The target is a response regulator from Pseudomonadota, possibly a single domain of the protein.

Target sequence: MALAHAIAEHLPYLRRYARAVCGTQASGDAYVRACLEAIVADSSVLPADLSPRVGLYRLFHAMWGATDIEQRPIGETSGETMVERRLEQLTPARRQALLLTAMEGFNVSETARILDVDESTVMTMVRQAVDEISQQPRTRVLIIEDEPIISLDLQSIVREMGHTVAAIATTRDEAVAAARRTEPGLVLADIKLADGSSGIDAVRQILSELDVPIIFVTAYPERLLTGERPEPTFLVTKPFAPETVRVAVSQALLFS

Starting nanobody, numbered sequentially along the chain: QVQLVESGGGSVQPGESLRLSCQASGRSVRFVSAAWYRQAPGKQRELVARIGIDGGTTYGDSAWGRFTISRDNTRNTVYLQMTSLNVEDTAVYYCNGRFLNPSPGGRLVDYWGRGTQVTVSS

Computed backbone of the complex, before any changes:
Amino acid sequence: MALAHAIAEHLPYLRRYARAVCGTQASGDAYVRACLEAIVADSSVLPADLSPRVGLYRLFHAMWGATDIEQRPIGETSGETMVERRLEQLTPARRQALLLTAMEGFNVSETARILDVDESTVMTMVRQAVDEISQQPRTRVLIIEDEPIISLDLQSIVREMGHTVAAIATTRDEAVAAARRTEPGLVLADIKLADGSSGIDAVRQILSELDVPIIFVTAYPERLLTGERPEPTFLVTKPFAPETVRVAVSQALLFS
Amino acid sequence: QVQLVESGGGSVQPGESLRLSCQASGRSVRFVSAAWYRQAPGKQRELVARIGIDGGTTYGDSAWGRFTISRDNTRNTVYLQMTSLNVEDTAVYYCNGRFLNPSPGGRLVDYWGRGTQVTVSS
Repeated sequence: MALAHAIAEHLPYLRRYARAVCGTQASGDAYVRACLEAIVADSSVLPADLSPRVGLYRLFHAMWGATDIEQRPIGETSGETMVERRLEQLTPARRQALLLTAMEGFNVSETARILDVDESTVMTMVRQAVDEISQQPRTRVLIIEDEPIISLDLQSIVREMGHTVAAIATTRDEAVAAARRTEPGLVLADIKLADGSSGIDAVRQILSELDVPIIFVTAYPERLLTGERPEPTFLVTKPFAPETVRVAVSQALLFS
Repeated sequence: QVQLVESGGGSVQPGESLRLSCQASGRSVRFVSAAWYRQAPGKQRELVARIGIDGGTTYGDSAWGRFTISRDNTRNTVYLQMTSLNVEDTAVYYCNGRFLNPSPGGRLVDYWGRGTQVTVSS
């Protein structure tokens, strides 16, 4: 009752986080579904001393970590090679700590409880993840945003990371044309555009022609977190902290 | 408490196929992750295949291309389809499952089956 309402309130944001960690919507949703099923079966899987939100994210991490991706296989014969391949496909723990703090807004204490590590470990992992972001290969970024101030903020953030702005589009048709012309390595898109057209529709058409990661930047994240449509790689809520955009960009490129 | 029961082992000729099953029993438990390991006499236990809750799979070198792991969440069962068996596949095959313990705080617990013998001989 009260727990079910609290869980439902946080579910869209957990799904966004799960996609970021797992790399695909299908994988992320499988873990989120498993969390919900476990809670329905026995709500004591959520610690009573944690808020529903912190407890939910902790349960997700318990389930996600249980795939042995970060743990040495028992009876290892080829484990080193397999572990290396898995680590290359996983969001490492340092990235998880950065996503939880910079994207999901948890403080260090909450993040420590979610990841089941101490607070000093969280701080070390965040610093390491920030250093790793600065070393990523440069790419070209298409920005689809009709509000000039927001567009300038996004351009500044992207350029500070060392990427280039391939184009700026304010309408669906302009965005599609720019994507064809520039073949960007990343797209940042608003949902609503100046001509009344949908940024979702622009992105859908771009994805029909290019395999490129998409980050939506929106004031209305709830509209995208319904689970009924092909969803973007990531979602950033307006207003945004620059660090949130930097983390989203870096994480989107990790899986591309 | 969870019990894992393997079945489907037996004796076959080289080139034949077998399907192993591992069923979890106990209170309404669900595999969080599952794996098959095998141990031939005088050898170390080795990973054959692993499957996660999202259906992602990983195969050991000896199984790649010949064996397929799958899961049926409604039956809480994990399968290993083995094809093109050869004498070197003779071993005891063990199911490993990791489950969420419903105790406060939700903790993961490993369970192992007792194993099922697979023998490949002419």

All structures and all gains or losses in binding described here are computed predictions, and none has been checked by measurement.

## Trial 1: positions 58 and 106

The nanobody swaps Thr58Asp in CDR2 and Gly106Ser in CDR3 leave predicted binding about level with the starting sequence, which remains the working design. Thr58 rests against the target's Met82, whereas Asp58 finds no steady partner. Ser106 hydrogen-bonds to the backbone of target Val45, which glycine only grazes. The nanobody repositions, and the gain and loss may cancel.

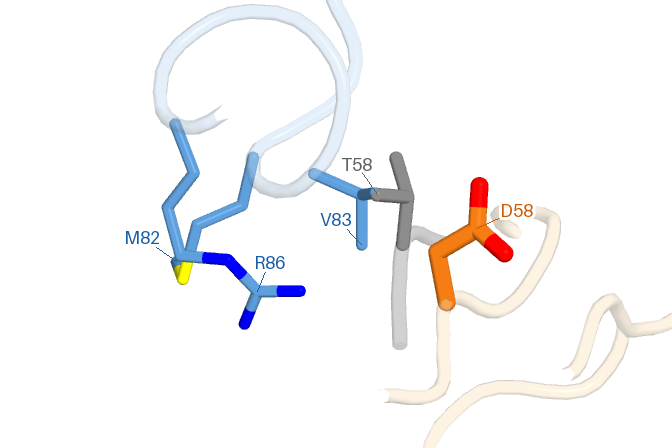
Thr58Asp near target Met82, Val83 and Arg86, with the old side chain gray, the new one orange and target residues blue, as in all close-ups. Only one of the repeated predictions is pictured each time, with dashes for its possible hydrogen bonds; a bond that most other predictions lack is treated as absent in the text.

## Trial 2: position 56

Gly56Arg, in CDR2, is predicted to boost binding and enters the working design. Glycine has no steady contact here, but the long, positively charged arginine reaches the target, forming a hydrogen bond with Ser27 and a salt bridge with Glu88. These additions appear to outweigh the loss of contact between nanobody Thr58 and target Met82 as the binding position adjusts.

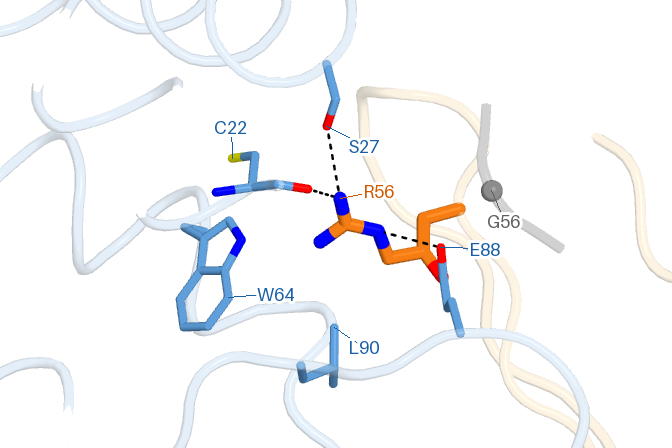
Gly56Arg with target Cys22, Ser27, Trp64, Glu88 and Leu90.

## Trial 3: positions 103 and 108

With Ser103Gly and Leu108Phe, both in CDR3, the variant scores far above the working design and replaces it. Ser103 has no lasting contact, while the backbone of Gly103 hydrogen-bonds to target Asp42 and Ser44. Leu108 meets only Ala66 on the target, but the broader phenylalanine ring also covers Ala62 and Met63, a nonpolar stretch of the same helix.

The nanobody resettles, and its Val32 gains packing and a backbone hydrogen bond with target Thr67. Its Leu100 and Gly105 lose their contacts with target Leu59 and Arg58, respectively. Either swap, or both, could account for the improvement.

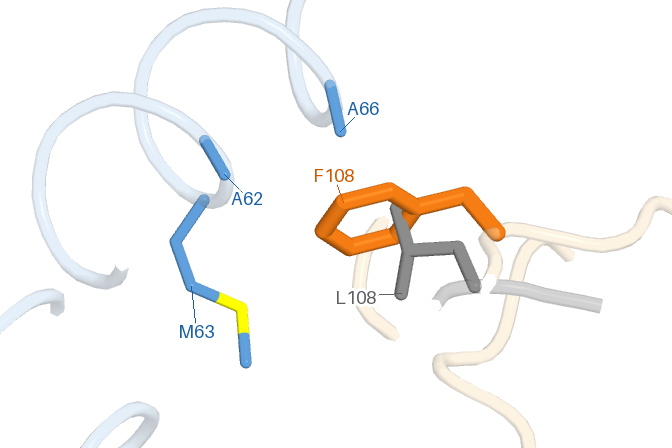
Leu108Phe with target Ala62, Met63 and Ala66.

## Trial 4: positions 97 and 98

The CDR3 pair Gly97Arg and Arg98Phe scores far below the working design and is dropped. Gly97 only brushes target Gln71, but Arg98 hydrogen-bonds to the backbone of target Ala66 and lies against Ala66, Ile69 and Gln71. The variant cannot be placed reliably, so its contacts are unknown. Phenylalanine cannot donate a side-chain hydrogen bond, and arginine at 97 may crowd the base of the loop.

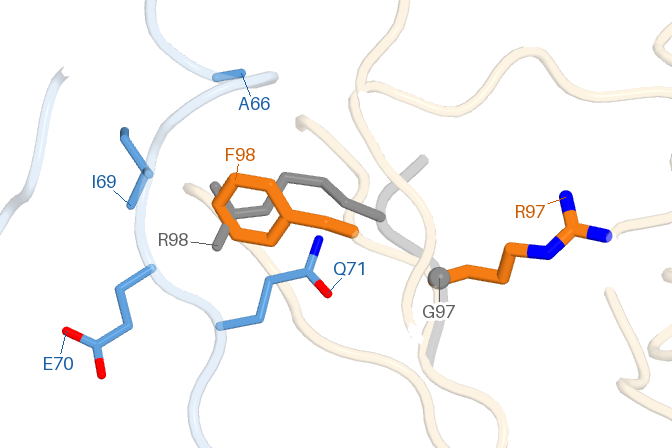
Arg98Phe and Gly97Arg, laid onto the earlier design's pose, with target Ala66, Ile69, Glu70 and Gln71.

## Trial 5: position 103

Gly103Phe is predicted to diminish binding sharply, and glycine stays. The backbone of this CDR3 glycine hydrogen-bonds to target Asp42 and Ser44, whereas the phenylalanine variant yields no dependable binding geometry. The close approach may leave no room for a ring, or may require a backbone shape that glycine adopts more easily.

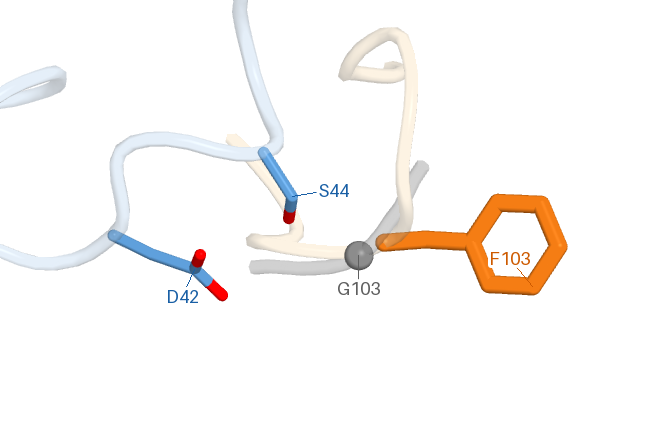
Gly103Phe with target Asp42 and Ser44.

## Trial 6: positions 29 and 106

Val29Gly in CDR1 and Gly106Leu in CDR3 together score above the working design, and both are carried forward. Neither residue at 29 has a steady target contact. At 106, leucine turns a glancing touch into packing against target Val45, Arg58, Leu59 and Ala62, a largely nonpolar site suited to its branched side chain.

Nanobody Pro104 also gains contacts with target Ser44 and Arg58, while framework Tyr37 and Arg45 lose theirs with target Gln71, Pro73 and Ile74. Leu106 offers the more visible explanation, although an indirect contribution from Gly29 cannot be excluded.

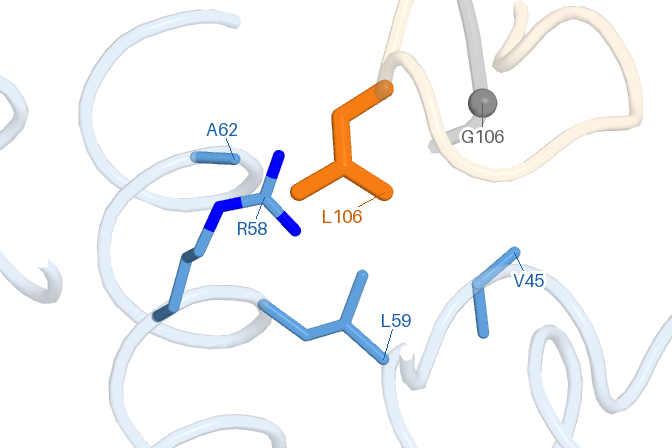
Gly106Leu with target Val45, Arg58, Leu59 and Ala62.

## Trial 7: positions 53 and 103

Combining Ile53Tyr in CDR2 with Gly103His in CDR3 greatly diminishes predicted binding, so neither is kept. Ile53 sits among target Ala30, Tyr31, Ala34, Met63 and Thr67, with a backbone hydrogen bond to Thr67. Tyrosine adds a hydrogen bond to target Glu37 but gives up Met63 and Thr67, and the displaced nanobody's Val32 also leaves Thr67. His103 loses glycine's backbone bond to target Asp42. Given trial 5, bulk at 103 could explain much of the decline, leaving tyrosine's share uncertain.

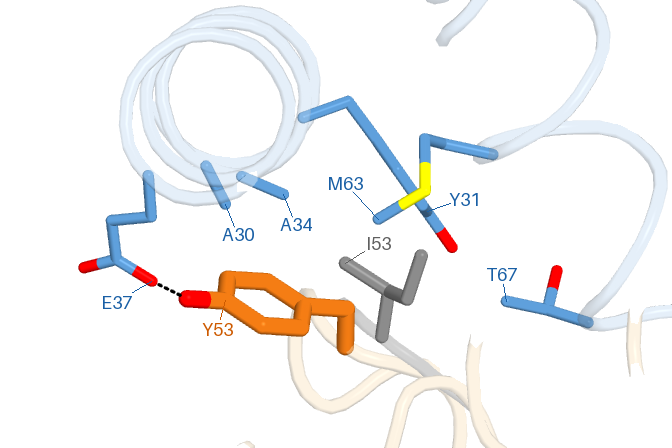
Ile53Tyr with target Ala30, Tyr31, Ala34, Glu37, Met63 and Thr67.

## Trial 8: position 108

Phe108Trp, in CDR3, scores far below the working design, which retains phenylalanine. Both rings contact target Ala62, Met63 and Ala66, so the local partners do not explain the difference. With tryptophan, however, the nanobody moves and its Val32 loses hold of target Ala66 and Thr67. The larger ring may fit only by pushing CDR1 away from this helix.

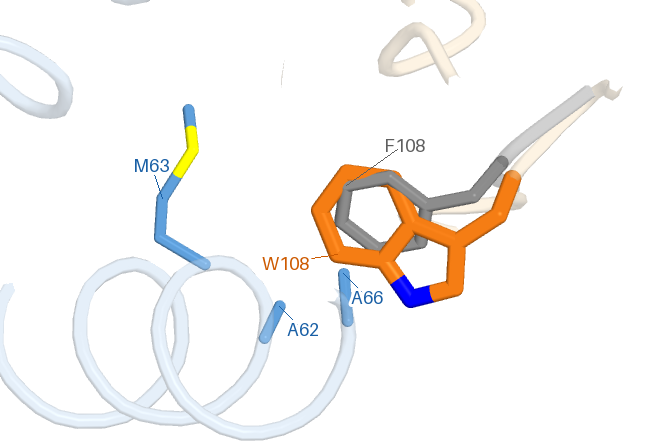
Phe108Trp with target Ala62, Met63 and Ala66.

## Trial 9: positions 58 and 98

Thr58Pro in CDR2 and Arg98Asp in CDR3 are predicted to diminish binding greatly and are set aside. Pro58 contacts target Ile69 and Val83, where threonine only skims Arg86. The short, acidic Asp98 keeps none of arginine's contacts with target Ala66 and Ile69. Nanobody Val32 and Ile53 also lose their backbone hydrogen bonds to target Thr67 as the complex rearranges. The new packing apparently cannot offset these losses.

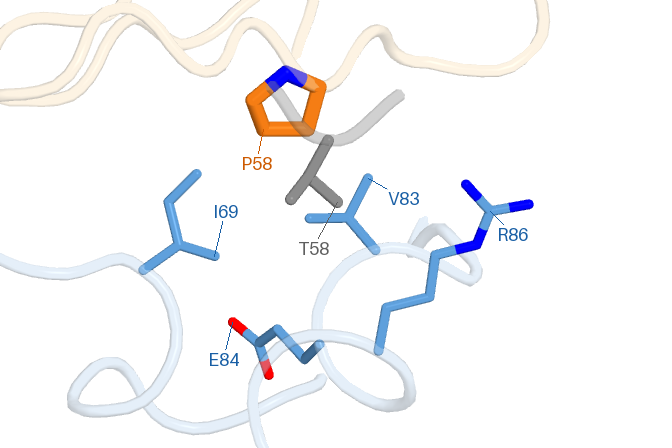
Thr58Pro with target Ile69, Val83, Glu84 and Arg86.

## Trial 10: positions 102 and 104

The CDR3 swaps Pro102Asp and Pro104Ala score about even with the working design and are not adopted. Pro102 has only a marginal contact with target Asp42, and aspartate has no steady one. Pro104 leans on target Ser44 and makes a backbone hydrogen bond to Arg58, whereas Ala104, in a slightly different arrangement of contacts, bonds through its backbone to Ser44. Neither proline seems essential.

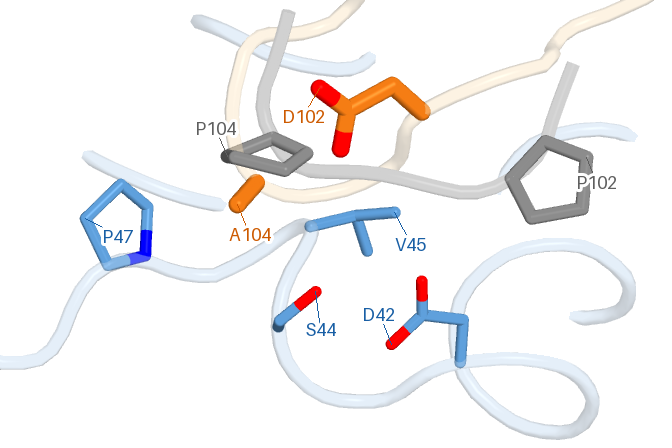
Pro104Ala and Pro102Asp with target Asp42, Ser44, Val45 and Pro47.

## Trial 11: position 98

Arg98Pro scores below the working design, so arginine remains in CDR3. Proline reproduces neither the hydrogen bond to the target's Ala66 backbone nor the packing with Ala66 and Ile69. In the altered complex, nanobody Thr58 gains a hydrogen bond to the target's Gln71 backbone, but Val32 and Ser33 lose theirs to target Thr67. This single swap suggests that Arg98 helps seat CDR1, though proline may also distort the loop.

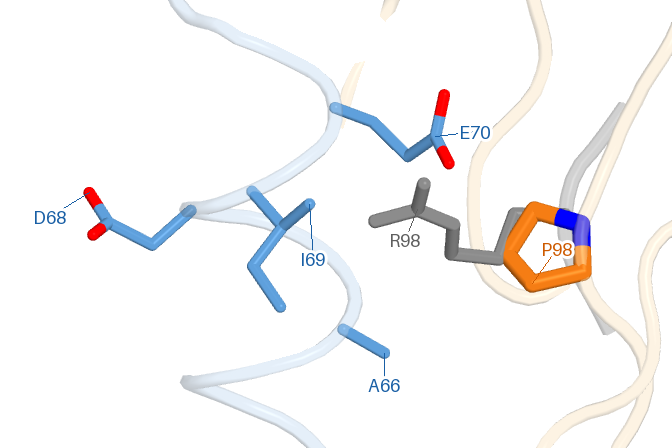
Arg98Pro with target Ala66, Asp68, Ile69 and Glu70.

## Trial 12: positions 54 and 58

Predicted binding is much diminished by the CDR2 swaps Asp54Arg and Thr58Trp, and both are discarded. Arg54 still lies against target Ser27 and Tyr31 but lacks aspartate's hydrogen bond to Ser27. Trp58 reaches target Ile69, Glu70 and Ile74, well beyond threonine's light touch on Arg86. Meanwhile, nanobody Val32 separates from target Ala66 and Thr67. Either larger side chain could be levering the nanobody out of position.

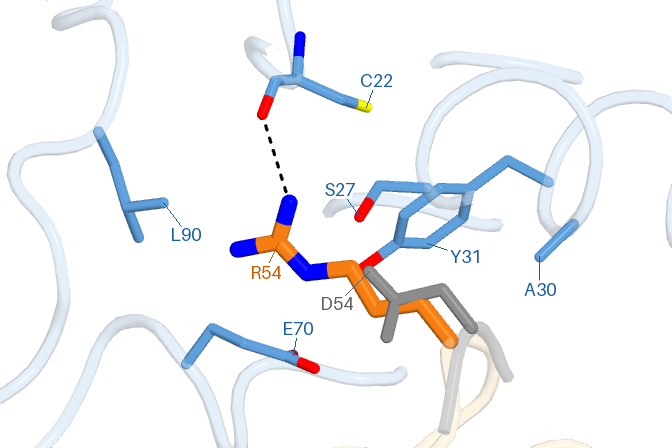
Asp54Arg with target Cys22, Ser27, Ala30, Tyr31, Glu70 and Leu90.

## Trial 13: positions 52 and 106

A variant carrying Gly52Asn in CDR2 and Leu106Thr in CDR3 scores below the working design and is not retained. Asn52 presses against target Thr67, which glycine hardly reaches, yet nanobody Val32 and Ser33 lose their hydrogen bonds to that residue as the binder moves. The shorter, more polar Thr106 keeps target Ala62 but relinquishes Val45, Arg58 and Leu59. Underfilling that site is a plausible cause, although asparagine may contribute.

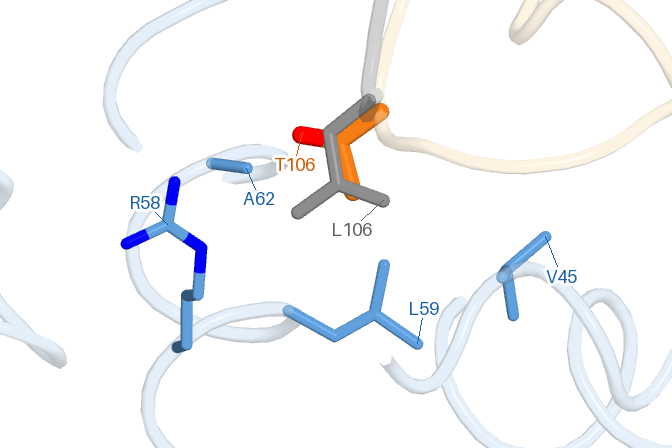
Leu106Thr with target Val45, Arg58, Leu59 and Ala62.

## Trial 14: positions 54 and 106

Asp54Tyr in CDR2 with Leu106Asn in CDR3 is predicted to diminish binding severely, leaving the working design unchanged. No trustworthy placement emerges, so the explanation rests on the old contacts. Tyrosine may be too large for aspartate's place beside target Ser27 and Tyr31, and polar asparagine is a poor chemical match for leucine's nonpolar partners, target Val45, Leu59 and Ala62.

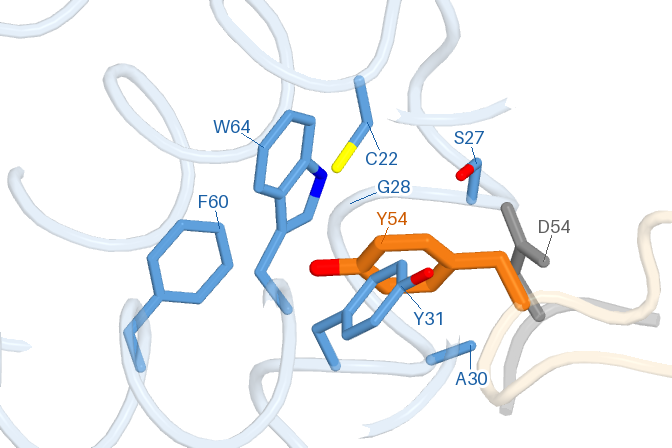
Asp54Tyr, laid onto the earlier design's pose, with target Cys22, Ser27, Gly28, Ala30, Tyr31, Phe60 and Trp64.

## Trial 15: positions 104 and 108

Pro104Gly and Phe108Leu, both in CDR3, score far below the working design and are dropped. Gly104 only grazes target Asp42 and Ser44, losing proline's backbone bond to Arg58. Leu108 retains target Ala66 but no longer covers Ala62 and Met63. The nanobody shifts, and its Val32 and Ser33 lose their hydrogen bonds to target Thr67. The result fits a preference for phenylalanine at 108, but added flexibility at 104 could also matter.

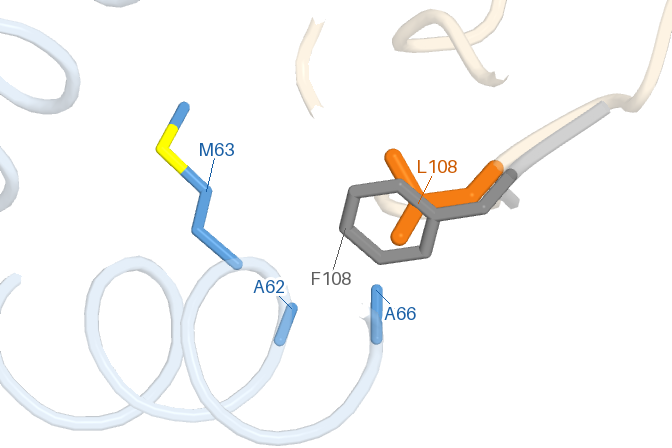
Phe108Leu with target Ala62, Met63 and Ala66.

## Trial 16: position 52

Gly52Ala, in CDR2, leaves predicted binding essentially unchanged, and glycine is kept. The added methyl group firms up a faint contact with target Thr67, and nanobody Asp54 gains a hydrogen bond to target Tyr31. A small side chain appears to fit here without a clear benefit.

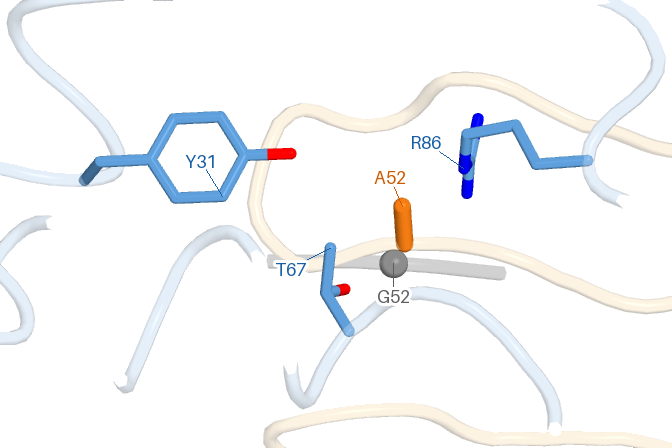
Gly52Ala with target Tyr31, Thr67 and Arg86.

## The resulting design

The best design is that of trial 6, carrying Val29Gly, Gly56Arg, Ser103Gly, Gly106Leu and Leu108Phe. It scores far above the start, and its interface is predicted with moderate confidence.

Final sequence: QVQLVESGGGSVQPGESLRLSCQASGRSGRFVSAAWYRQAPGKQRELVARIGIDGRTTYGDSAWGRFTISRDNTRNTVYLQMTSLNVEDTAVYYCNGRFLNPGPGLRFVDYWGRGTQVTVSS

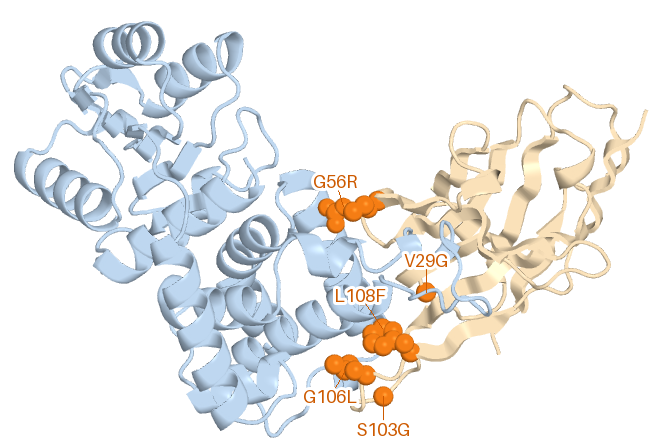
The whole final complex, with the target pale blue, the nanobody pale orange and side chains that differ from the start as orange spheres.

The predictions favor closely fitted nonpolar side chains along the target helix from Arg58 to Thr67. On the nanobody, this means leucine at 106 for the site around target Val45, Leu59 and Ala62, and phenylalanine at 108 over target Ala62, Met63 and Ala66. Nanobody Val32, Ser33 and Ile53 hold target Thr67, and many lower-scoring variants lose part of that hold.

Around this core, the predictions favor arginine at nanobody position 98, bonded to the target's Ala66 backbone, and glycine at 103 beside target Asp42. Arginine is also favored over glycine at 56, although in the final model it rests against target Leu87 and no longer pairs with Glu88. Nanobody Asp54, bonded to target Ser27, seems worth keeping, though it is replaced only alongside other swaps. Nanobody positions 52, 102 and 104 tolerate some change.

Single swaps argue against phenylalanine at nanobody position 103, tryptophan at 108 and proline at 98. Paired swaps argue less firmly against bulky residues at 54, short polar residues at 106, and new contacts at 58 that come at the expense of the hold on target Ala66 and Thr67.